Editing a minibinder against an archaeal Lon protease

The target is the proteolytic domain of the Lon protease from Methanothermobacter thermautotrophicus.

Target sequence: GGEVGRVNGLAIIGDRSGIILPIAAEAAPAQSKEEGRIIATGKLGEIAREAVQNVSALIKKYTGTDISNYDIHIQFLQAYDGVEGDSASVSVATAVISALEEIPVDQSVALTGSLSIRGDVLPVGGVTGKIEAAAEAGIRKVLIPASNMGDVMIEKKYEDMVEIVPVETLGDVLEHALIG

Starting binder: MTMEERIEKLQRMVRRERRATKSPSKIEQYDYLLLILKIFKRKVKAGAYTAGEADRLLRKYTRRFRRIKAQ

Predicted structure:
């Protein structure tokens, strides 16, 4: 099904074990323009806050929305040591855009990737472990940076469990992730 | 015009401008707007919105189109 503002992100813990790292975002108009706040909670809250700030220009480019006019609540729904913020920026952008547009995210999709300022999806580490974790969790489609396709060495048992989709831009991600 | 026909008219206008521009940035913005309009039309067909809600969203997406065009 679909859930507005909720994205199945992917992360690595320890050496190479992948996990699903869900993120949730809520957005409401701020009481006054330019007084919107980013309210990020939990152990990974500062990582989430920084990610929202880093993708704010892309959010404005795509939606026309200045996030300073909104109160944005954002939370990683599980806390793990060693999670790297760089690989979460695609997930954060997708969650916030879904919340702002009020369009659900497909919960059978998981994704990972870092975003450049221009919206290019940059390579991240651990894609094999991330894909295998997604397959174990019943995810049907995994979006990974196109530049990481050469890094994929999944075990044969996972090859038929999940579709691996290379993505190059935030737009590619949204096309696969937003339920239309 | 029905709401669906109004959405389809905006889609045609967006597609025409997308074909005419050489700006990669405008193309990305138009492609995203077309995705949004496809989802919006489907939800209208499914009865997800009151007439007022659909009208508000259509005006929002029309303003977005105009903003991209003016860049």
């Amino acid at each position: 099904g679909g859930e507005v503002g909720r994205v199945n992100g992917l992360a690595i813990i320890g050496d190479r074990s992948g996990i699903i790292l869900p993120i949730a975002a809520e957005a409401a108009p701020a009481q006054s323009k330019e007084e919107g706040r980013i309210i990020a909670t939990g152990k990974l809250g500062e990582i989430a806050r920084e990610a929202v700030q880093n993708v704010s220009a892309l959010i404005k480019k795509y939606t026309g929305t200045d996030i300073s006019n909104y109160d944005i609540h954002i939370q990683f729904l599980q806390a793990y040591d060693g999670v790297e913020g760089d690989s979460a920026s695609v997930s954060v952008a997708t969650a916030v855009i879904s919340a702002l547009e009020e369009i659900p995210v497909d919960q059978s999709v998981a994704l990972t990737g870092s975003l450049s300022i221009r919206g290019d999806v940059l390579p991240v580490g651990g894609v094999t472990g991330k894909i295998e974790a997604a397959a174990e969790a019943g995810i049907r489609k995994v979006l990974i940076p196109a530049s990481n396709m050469g890094d994929v060495m999944i075990e044969k048992k996972y090859e038929d469990m999940v579709e691996i989709v290379p993505v190059e831009t935030l737009g590619d991600v949204l096309e696969h992730a937003l339920i239309g | 015009m029905t709401m669906e026909e109004r959405i389809e008219k905006l889609q045609r206008m967006v597609r025409r401008e997308r074909r005419a521009t050489k700006s990669p940035s405008k193309i990305e913005q138009y492609d995203y707007l077309l995705l949004i309009l496809k989802i919006f039309k489907r939800k209208v067909k499914a009865g997800a919105y009151t007439a007022g809600e659909a009208d508000r969203l259509l005006r929002k997406y029309t303003r977005r189109f105009r903003r991209i065009k003016a860049q």

All structures and binding effects here are model predictions, and experiments might show something different.

1. What does Y32R/K60N do to the starting design? The binder's Tyr32, in helix 2, packs against target Tyr62 and Leu174 and hydrogen-bonds to Glu101, while its Lys60, in helix 3, only grazes target Leu100 and Glu101. The mutant is far less likely to bind, by the model, which cannot place it reliably on the target. Putting a charge where a ring met hydrophobic side chains is a plausible cause, though K60N may contribute.

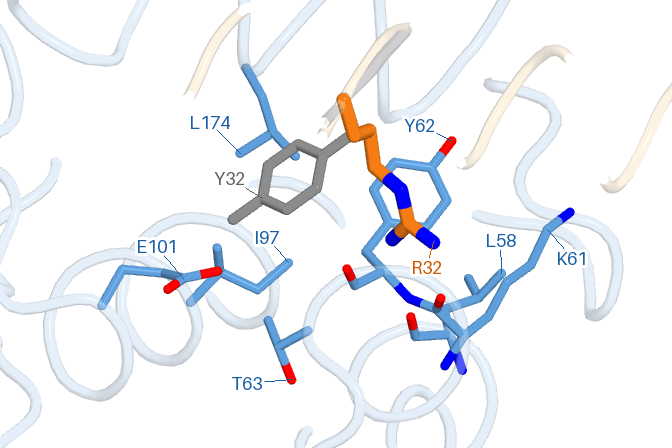
Y32R laid onto the earlier design's pose, with the old side chain gray, the new one orange and target residues, including Tyr62, Glu101 and Leu174, blue. Here and below, any dashes link polar atoms that lie close in one sampled model; the discussion ignores those that don't recur across predictions.

2. How does Y32F compare? It keeps the binder's ring but removes the hydroxyl that bonds to target Glu101. This edit is predicted to weaken binding. Phe32 still lies against target Tyr62 and Leu174 and adds packing with Ile97, Glu101 and Leu178, so the extra packing apparently cannot replace the hydrogen bond. The starting design remains the running best.

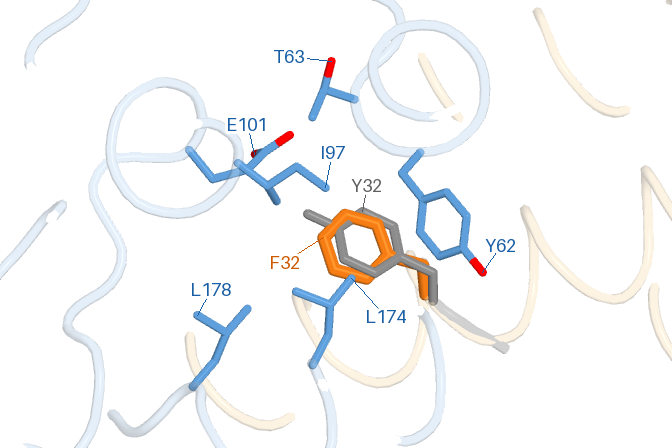
Y32F with target Tyr62, Ile97, Glu101, Leu174 and Leu178.

3. What happens with Y61W in helix 3? The binder's Tyr61 makes only glancing contact with target Glu101. The mutant ranks better and becomes the running best. Trp61 hydrogen-bonds to Glu101 and packs on target Ile103, a pairing that suits a broad ring with an NH donor. The pose also shifts, trading several helix 2 contacts and bringing binder Lys38 into a salt bridge with target Glu175, so the gain may not be wholly local.

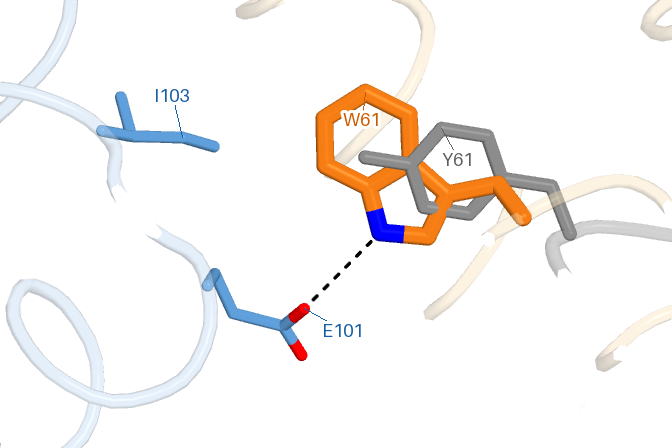
Y61W beside target Glu101 and Ile103.

4. Does R66Y matter? The binder's Arg66 sits in helix 3 with no lasting contact to the target. Predicted binding is essentially unchanged, and the edit is not kept. Tyr66 makes no lasting contact either, which probably explains the indifference.

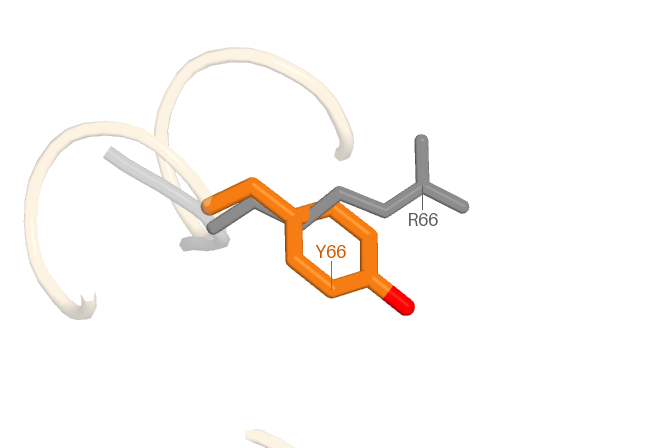
R66Y, with no target residue close enough to draw.

5. What about I39L, which swaps one isomer for another? The binder's Ile39, in helix 2, rests on target Ile103, Glu175, Leu178 and Ile179. The mutant is expected to be a much weaker binder. Leu39 keeps Leu178 and Ile179 but trades Ile103 and Glu175 for Gly180, and binder Leu35, Arg42 and Lys43 each lose packing. Hydrophobicity hardly changes, so this patch seems to select for side-chain shape.

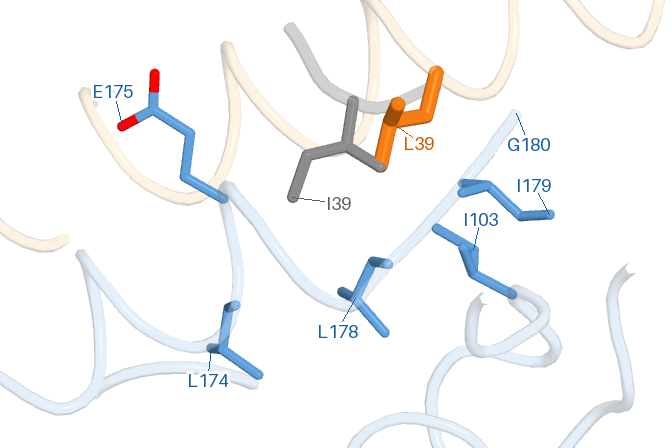
I39L among target Ile103, Glu175, Leu178, Ile179 and Gly180.

6. How does helix 2 respond to E28Y/R42V/K43Y? The binder's Glu28 forms a salt bridge with target Lys61, its Arg42 leans on Ile179, and its Lys43 packs on Ile103 and Pro104 while bonding to the Leu178 backbone. The mutant ranks far worse. Tyr28 packs on target Lys61 and Tyr62, bonding to the latter, and Tyr43 preserves the lysine's contacts, but Val42 no longer holds the target. Binder Lys60 also loses a salt bridge to target Glu102. These losses may outweigh the new packing, though no single edit can be blamed.

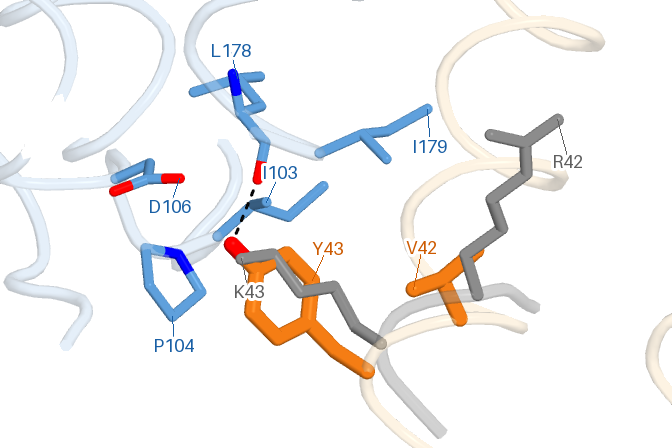
K43Y and R42V near target Ile103, Pro104, Leu178 and Ile179.

7. And E28I/L33Q, in the same helix? The binder's Glu28 both packs and pairs its charge with target Lys61, whereas its Leu33 has no stable contact. This pair is predicted to strengthen binding and joins Trp61 in the running best. Ile28 gives up the salt bridge and packs on target Lys61 and Tyr62, while Gln33 stays off the interface. A compact hydrophobic group may suit the lysine's carbon chain and the adjacent ring, although the two edits are not tested separately.

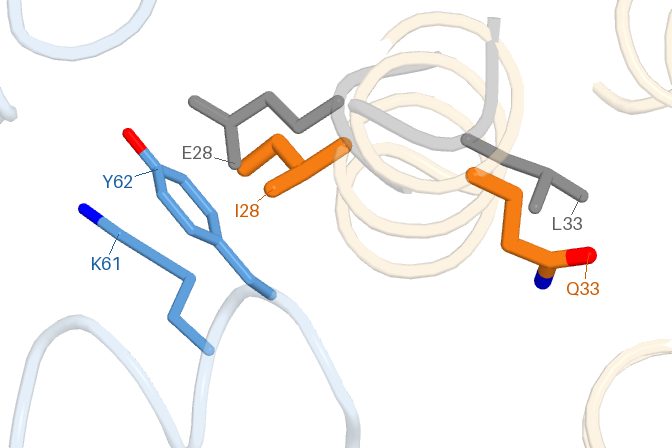
E28I and L33Q, with target Lys61 and Tyr62.

8. What comes of R42I/K43A/R64E? The binder's Arg42 touches target Ile179, and its Lys43 packs on Ile103 and Pro104 and bonds to the Pro104 and Leu178 backbones. Its Arg64, in helix 3, forms salt bridges with target Asp66 and Glu101. By the model, the mutant is much less likely to bind. Ile42 still reaches Ile179, but Ala43 and Glu64 both lose their hold. Placing a negative charge near acidic target residues is a likely cost, though it is mixed with the other edits.

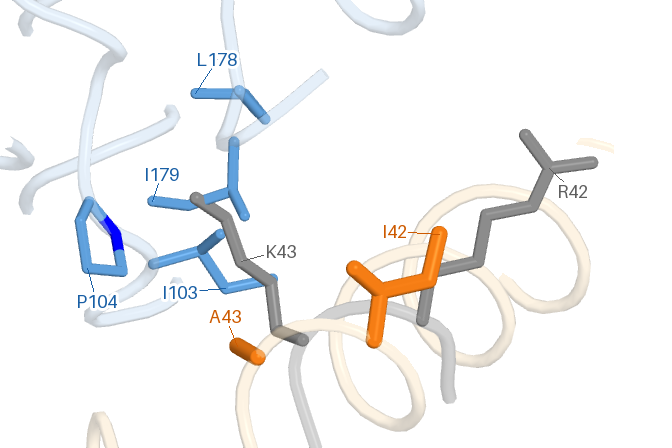
K43A and R42I near target Ile103, Pro104, Leu178 and Ile179.

9. Is R67K any different from the running best? The binder's Arg67, near the end of helix 3, makes a salt bridge with target Asp66. The mutant ranks about the same and is set aside. The shorter Lys67 only brushes Asp66, suggesting that this bridge contributes little.

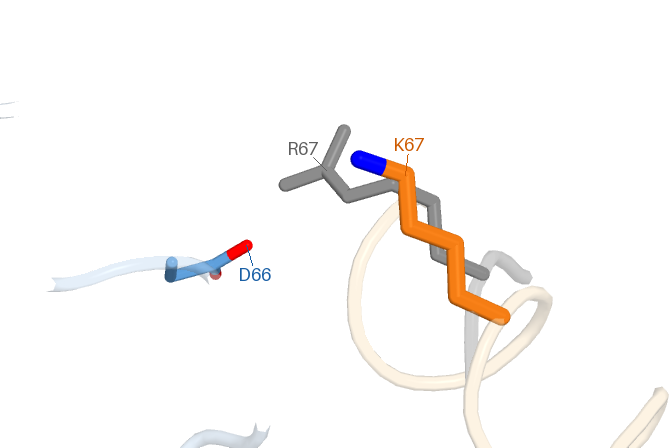
R67K beside target Asp66.

10. Where does A20L/K43A/W61Y lead? The binder's Ala20, in helix 1, is off the interface, and its Lys43 engages target Ile103, Pro104 and Leu178. Its Trp61, which here reverts to tyrosine, bonds to target Glu101 and packs on Ile103. The mutant is expected to be a stronger binder, and all three edits enter the running best. Leu20 has no steady contact, Ala43 just skims target Ile179 and Gly180, and Tyr61 bonds to the Glu101 backbone. With packing lost overall, the contacts do not explain the gain. Lys43 is dispensable in this setting, however, which hints that K43A alone does not account for mutant 8.

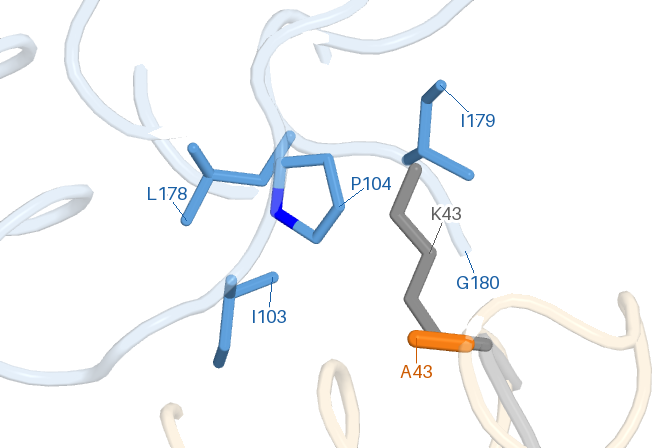
K43A with target Ile103, Pro104, Leu178, Ile179 and Gly180.

11. What is the effect of I28F/Q29R/R42Q? The binder's Ile28 packs on target Lys61 and Tyr62, and its Gln29 lightly touches those residues and Gly64. Its Arg42 now bonds to the target's Glu175 backbone and rests on Gly180. The edits are predicted to weaken binding sharply. Phe28 keeps the same partners and Arg29 remains marginal, but Gln42 loses the backbone bond. Farther away, binder Ile39 leaves target Leu174 and the salt bridges to Asp66 disappear. As in mutant 6, a ring at 28 accompanies the loss of Arg42, and either could be responsible.

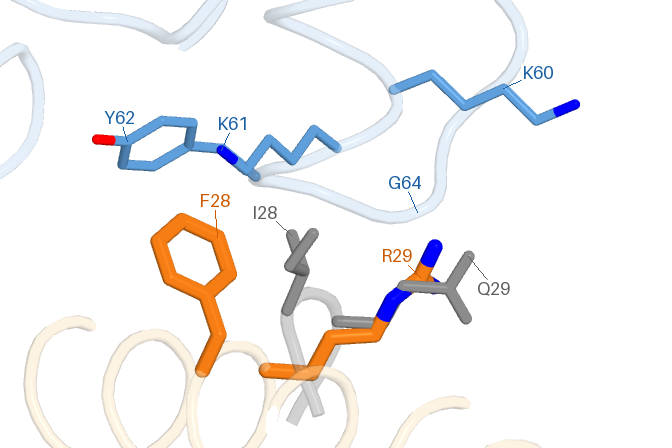
I28F and Q29R near target Lys61, Tyr62 and Gly64.

12. Does R66Y behave differently in the current running best? The binder's Arg66 still has no steady partner on the target. Once again the ranking hardly moves, and the edit is left out. Tyr66 also stays clear, consistent with a position outside the interface.

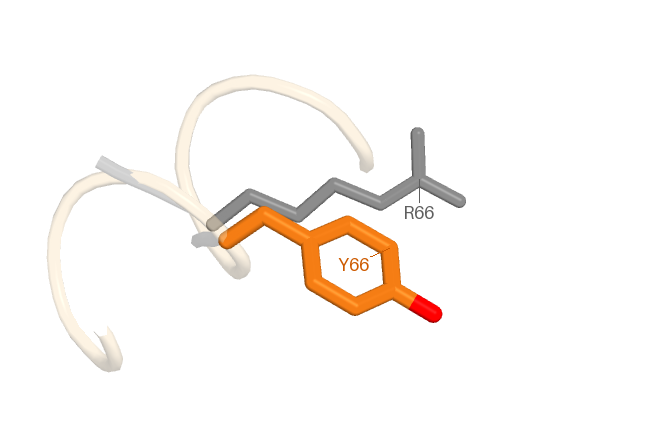
R66Y in the updated design, with no target residue near enough to show.

13. What do the lysines of Y61K/R64K bring? The binder's Tyr61 bonds to the backbone of target Glu101, and its Arg64 bridges to Asp66 and Glu101. The mutant is about as likely to bind, by the model, so the running best stands. Lys61 keeps the backbone bond, both new lysines pair with Glu101, and Lys64 bonds to target Thr65. These gains may offset the lost bridges to Asp66 and the lost bond from binder Lys60 to the target's Leu100 backbone.

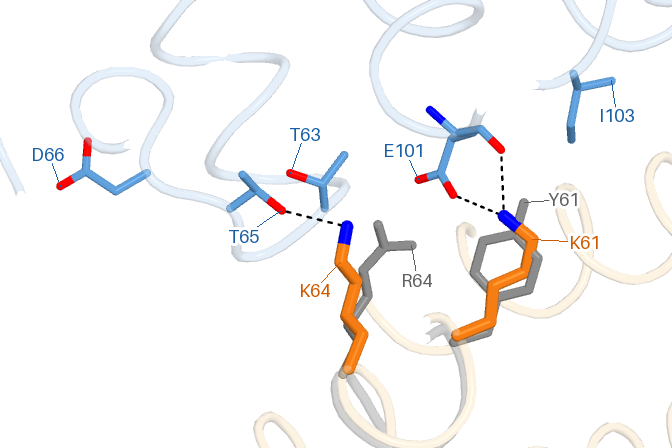
R64K and Y61K with target Thr65, Asp66 and Glu101.

14. How does I39W/K60E/R64Q fare? The binder's Ile39 sits against target Ile103, Leu174 and Leu178. Its Lys60 bonds to the Leu100 backbone and pairs with Glu102, while its Arg64 pairs with Asp66 and Glu101. This mutant ranks far below the running best. Trp39 keeps the packing partners and adds a hydrogen bond to target Glu175, but Glu60 loses contact and Gln64 merely grazes Thr63. Stripping positive charge from an acidic stretch, and adding a negative one, probably hurts. Tryptophan's bulk may also fit poorly, which these combined edits cannot settle.

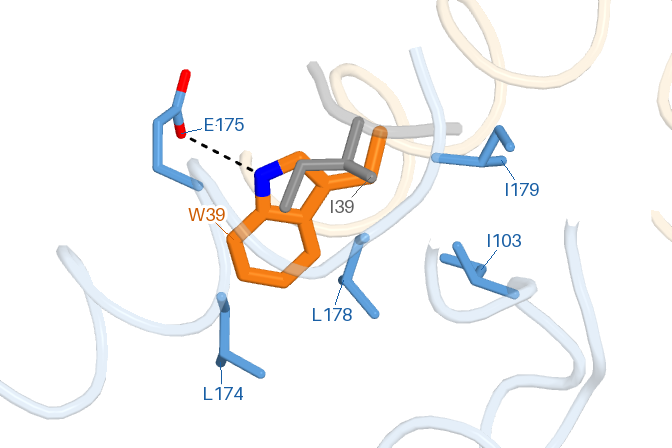
I39W against target Ile103, Leu174, Glu175 and Leu178.

15. What if R67M removes the charge at binder position 67? Arg67 is paired with target Asp66. Binding is predicted to stay about level, and the edit is not adopted. Met67 makes no steady contact, which supports the inference from R67K that the bridge is optional, perhaps because it lies at the interface's edge.

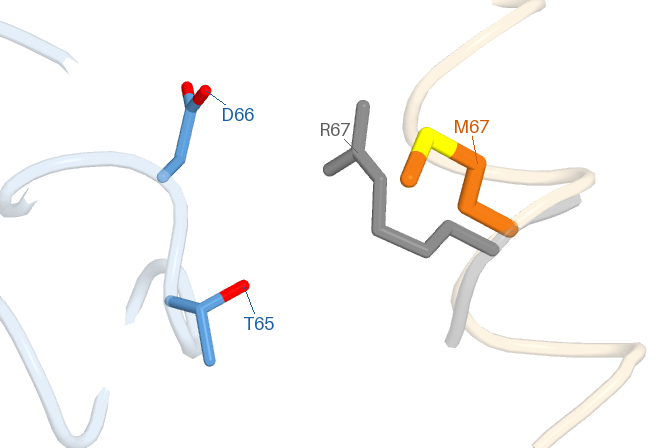
R67M near target Thr65 and Asp66.

16. What changes with K38H/R64Y? The binder's Lys38 forms a salt bridge with target Glu175, and its Arg64 does so with Asp66 and Glu101. The mutant ranks roughly level with the running best, which stays in place. His38 hydrogen-bonds to Glu175, while Tyr64 only skims target Tyr70 and Glu101. Arg64's bridges therefore look dispensable here, shifting suspicion in mutant 14 toward the other two edits.

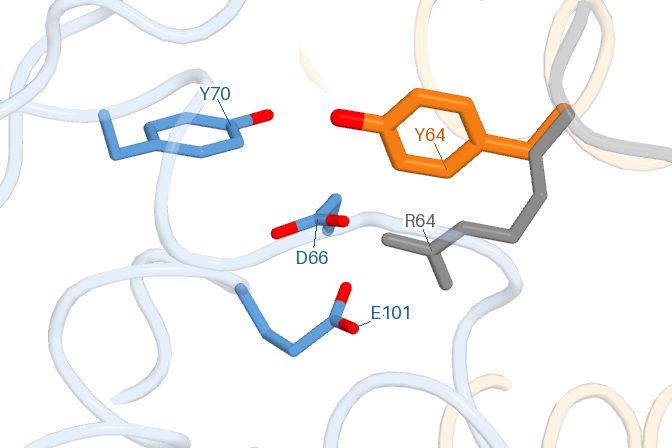
R64Y with target Asp66, Tyr70 and Glu101.

17. What does L35M/R56P do? The binder's Leu35, in helix 2, lies loosely against target Gly171, Leu174 and Glu175, and its Arg56, in helix 3, bridges to Glu102. The model expects a weaker binder, and the pair is dropped. Met35 packs more closely on the same residues, but Pro56 loses the bridge, and the bridges to target Asp66 go too. Proline lacks the backbone NH a helix needs, making R56P the likelier cause, though it is not tested alone.

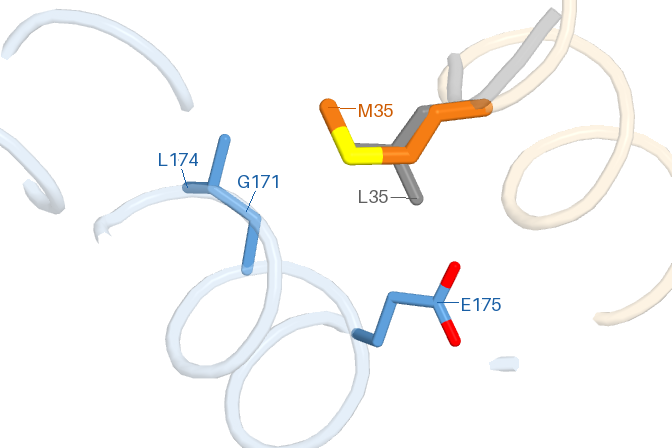
L35M beside target Gly171, Leu174 and Glu175.

18. Does A48V make a difference? The binder's Ala48, in the loop between helices 2 and 3, makes faint contact with target Pro104. Predicted binding scarcely changes, and the edit is not carried forward. Val48 does pack on Pro104, but this small addition at the rim seems to count for little.

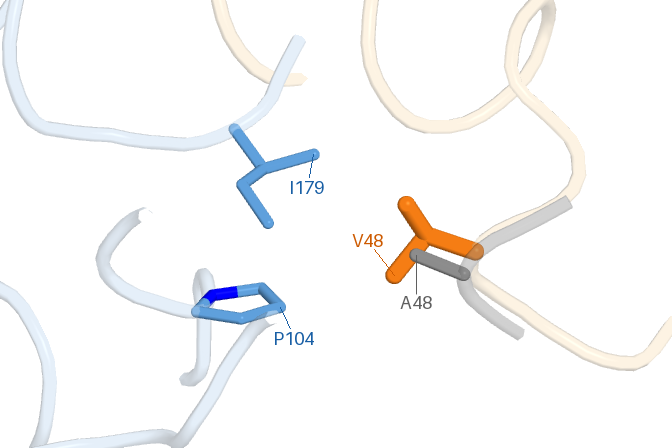
A48V near target Pro104 and Ile179.

The best design overall is mutant 10, which carries A20L/E28I/L33Q/K43A relative to the start, with position 61 back at tyrosine. It ranks far better than the starting design, and the model is confident in its interface.

Final binder: MTMEERIEKLQRMVRRERRLTKSPSKIIQYDYQLLILKIFKRAVKAGAYTAGEADRLLRKYTRRFRRIKAQ

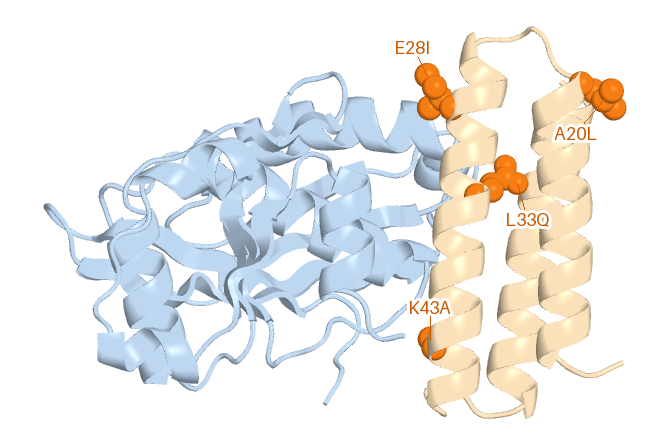
The final complex, with the target pale blue, the binder pale orange and side chains that differ from the start as orange spheres.

So what does this target want? Along binder helix 2, the predictions favor closely fitted side chains. Position 32 does best with tyrosine, whose ring packs on target Tyr62 while its hydroxyl bonds to Glu101. Position 39 favors isoleucine against target Ile103, Leu174 and Leu178, and even leucine is predicted to cost a great deal. With less certainty, because the edits come in groups, position 28 favors a compact hydrophobic residue beside target Lys61 and Tyr62. Arg42, which bonds to the target's Glu175 backbone, also looks worth keeping, since every mutant replacing it ranks far worse.

Along helix 3, the predictions favor positive charges and hydrogen-bond donors facing target Leu100, Glu101 and Glu102. Binder Arg56 and Lys60 pair with Glu102, though neither is tested alone, and tyrosine, tryptophan or lysine at 61 can each bond to Glu101. Binder positions 48, 66 and 67 tolerate the edits tried, while 38, 43 and 64 accept some changes in combination. The predictions argue against losing the Tyr32 hydroxyl or reshaping Ile39 and, more tentatively, against aromatic rings at 28, acidic residues at 60 or 64, and proline within helix 3.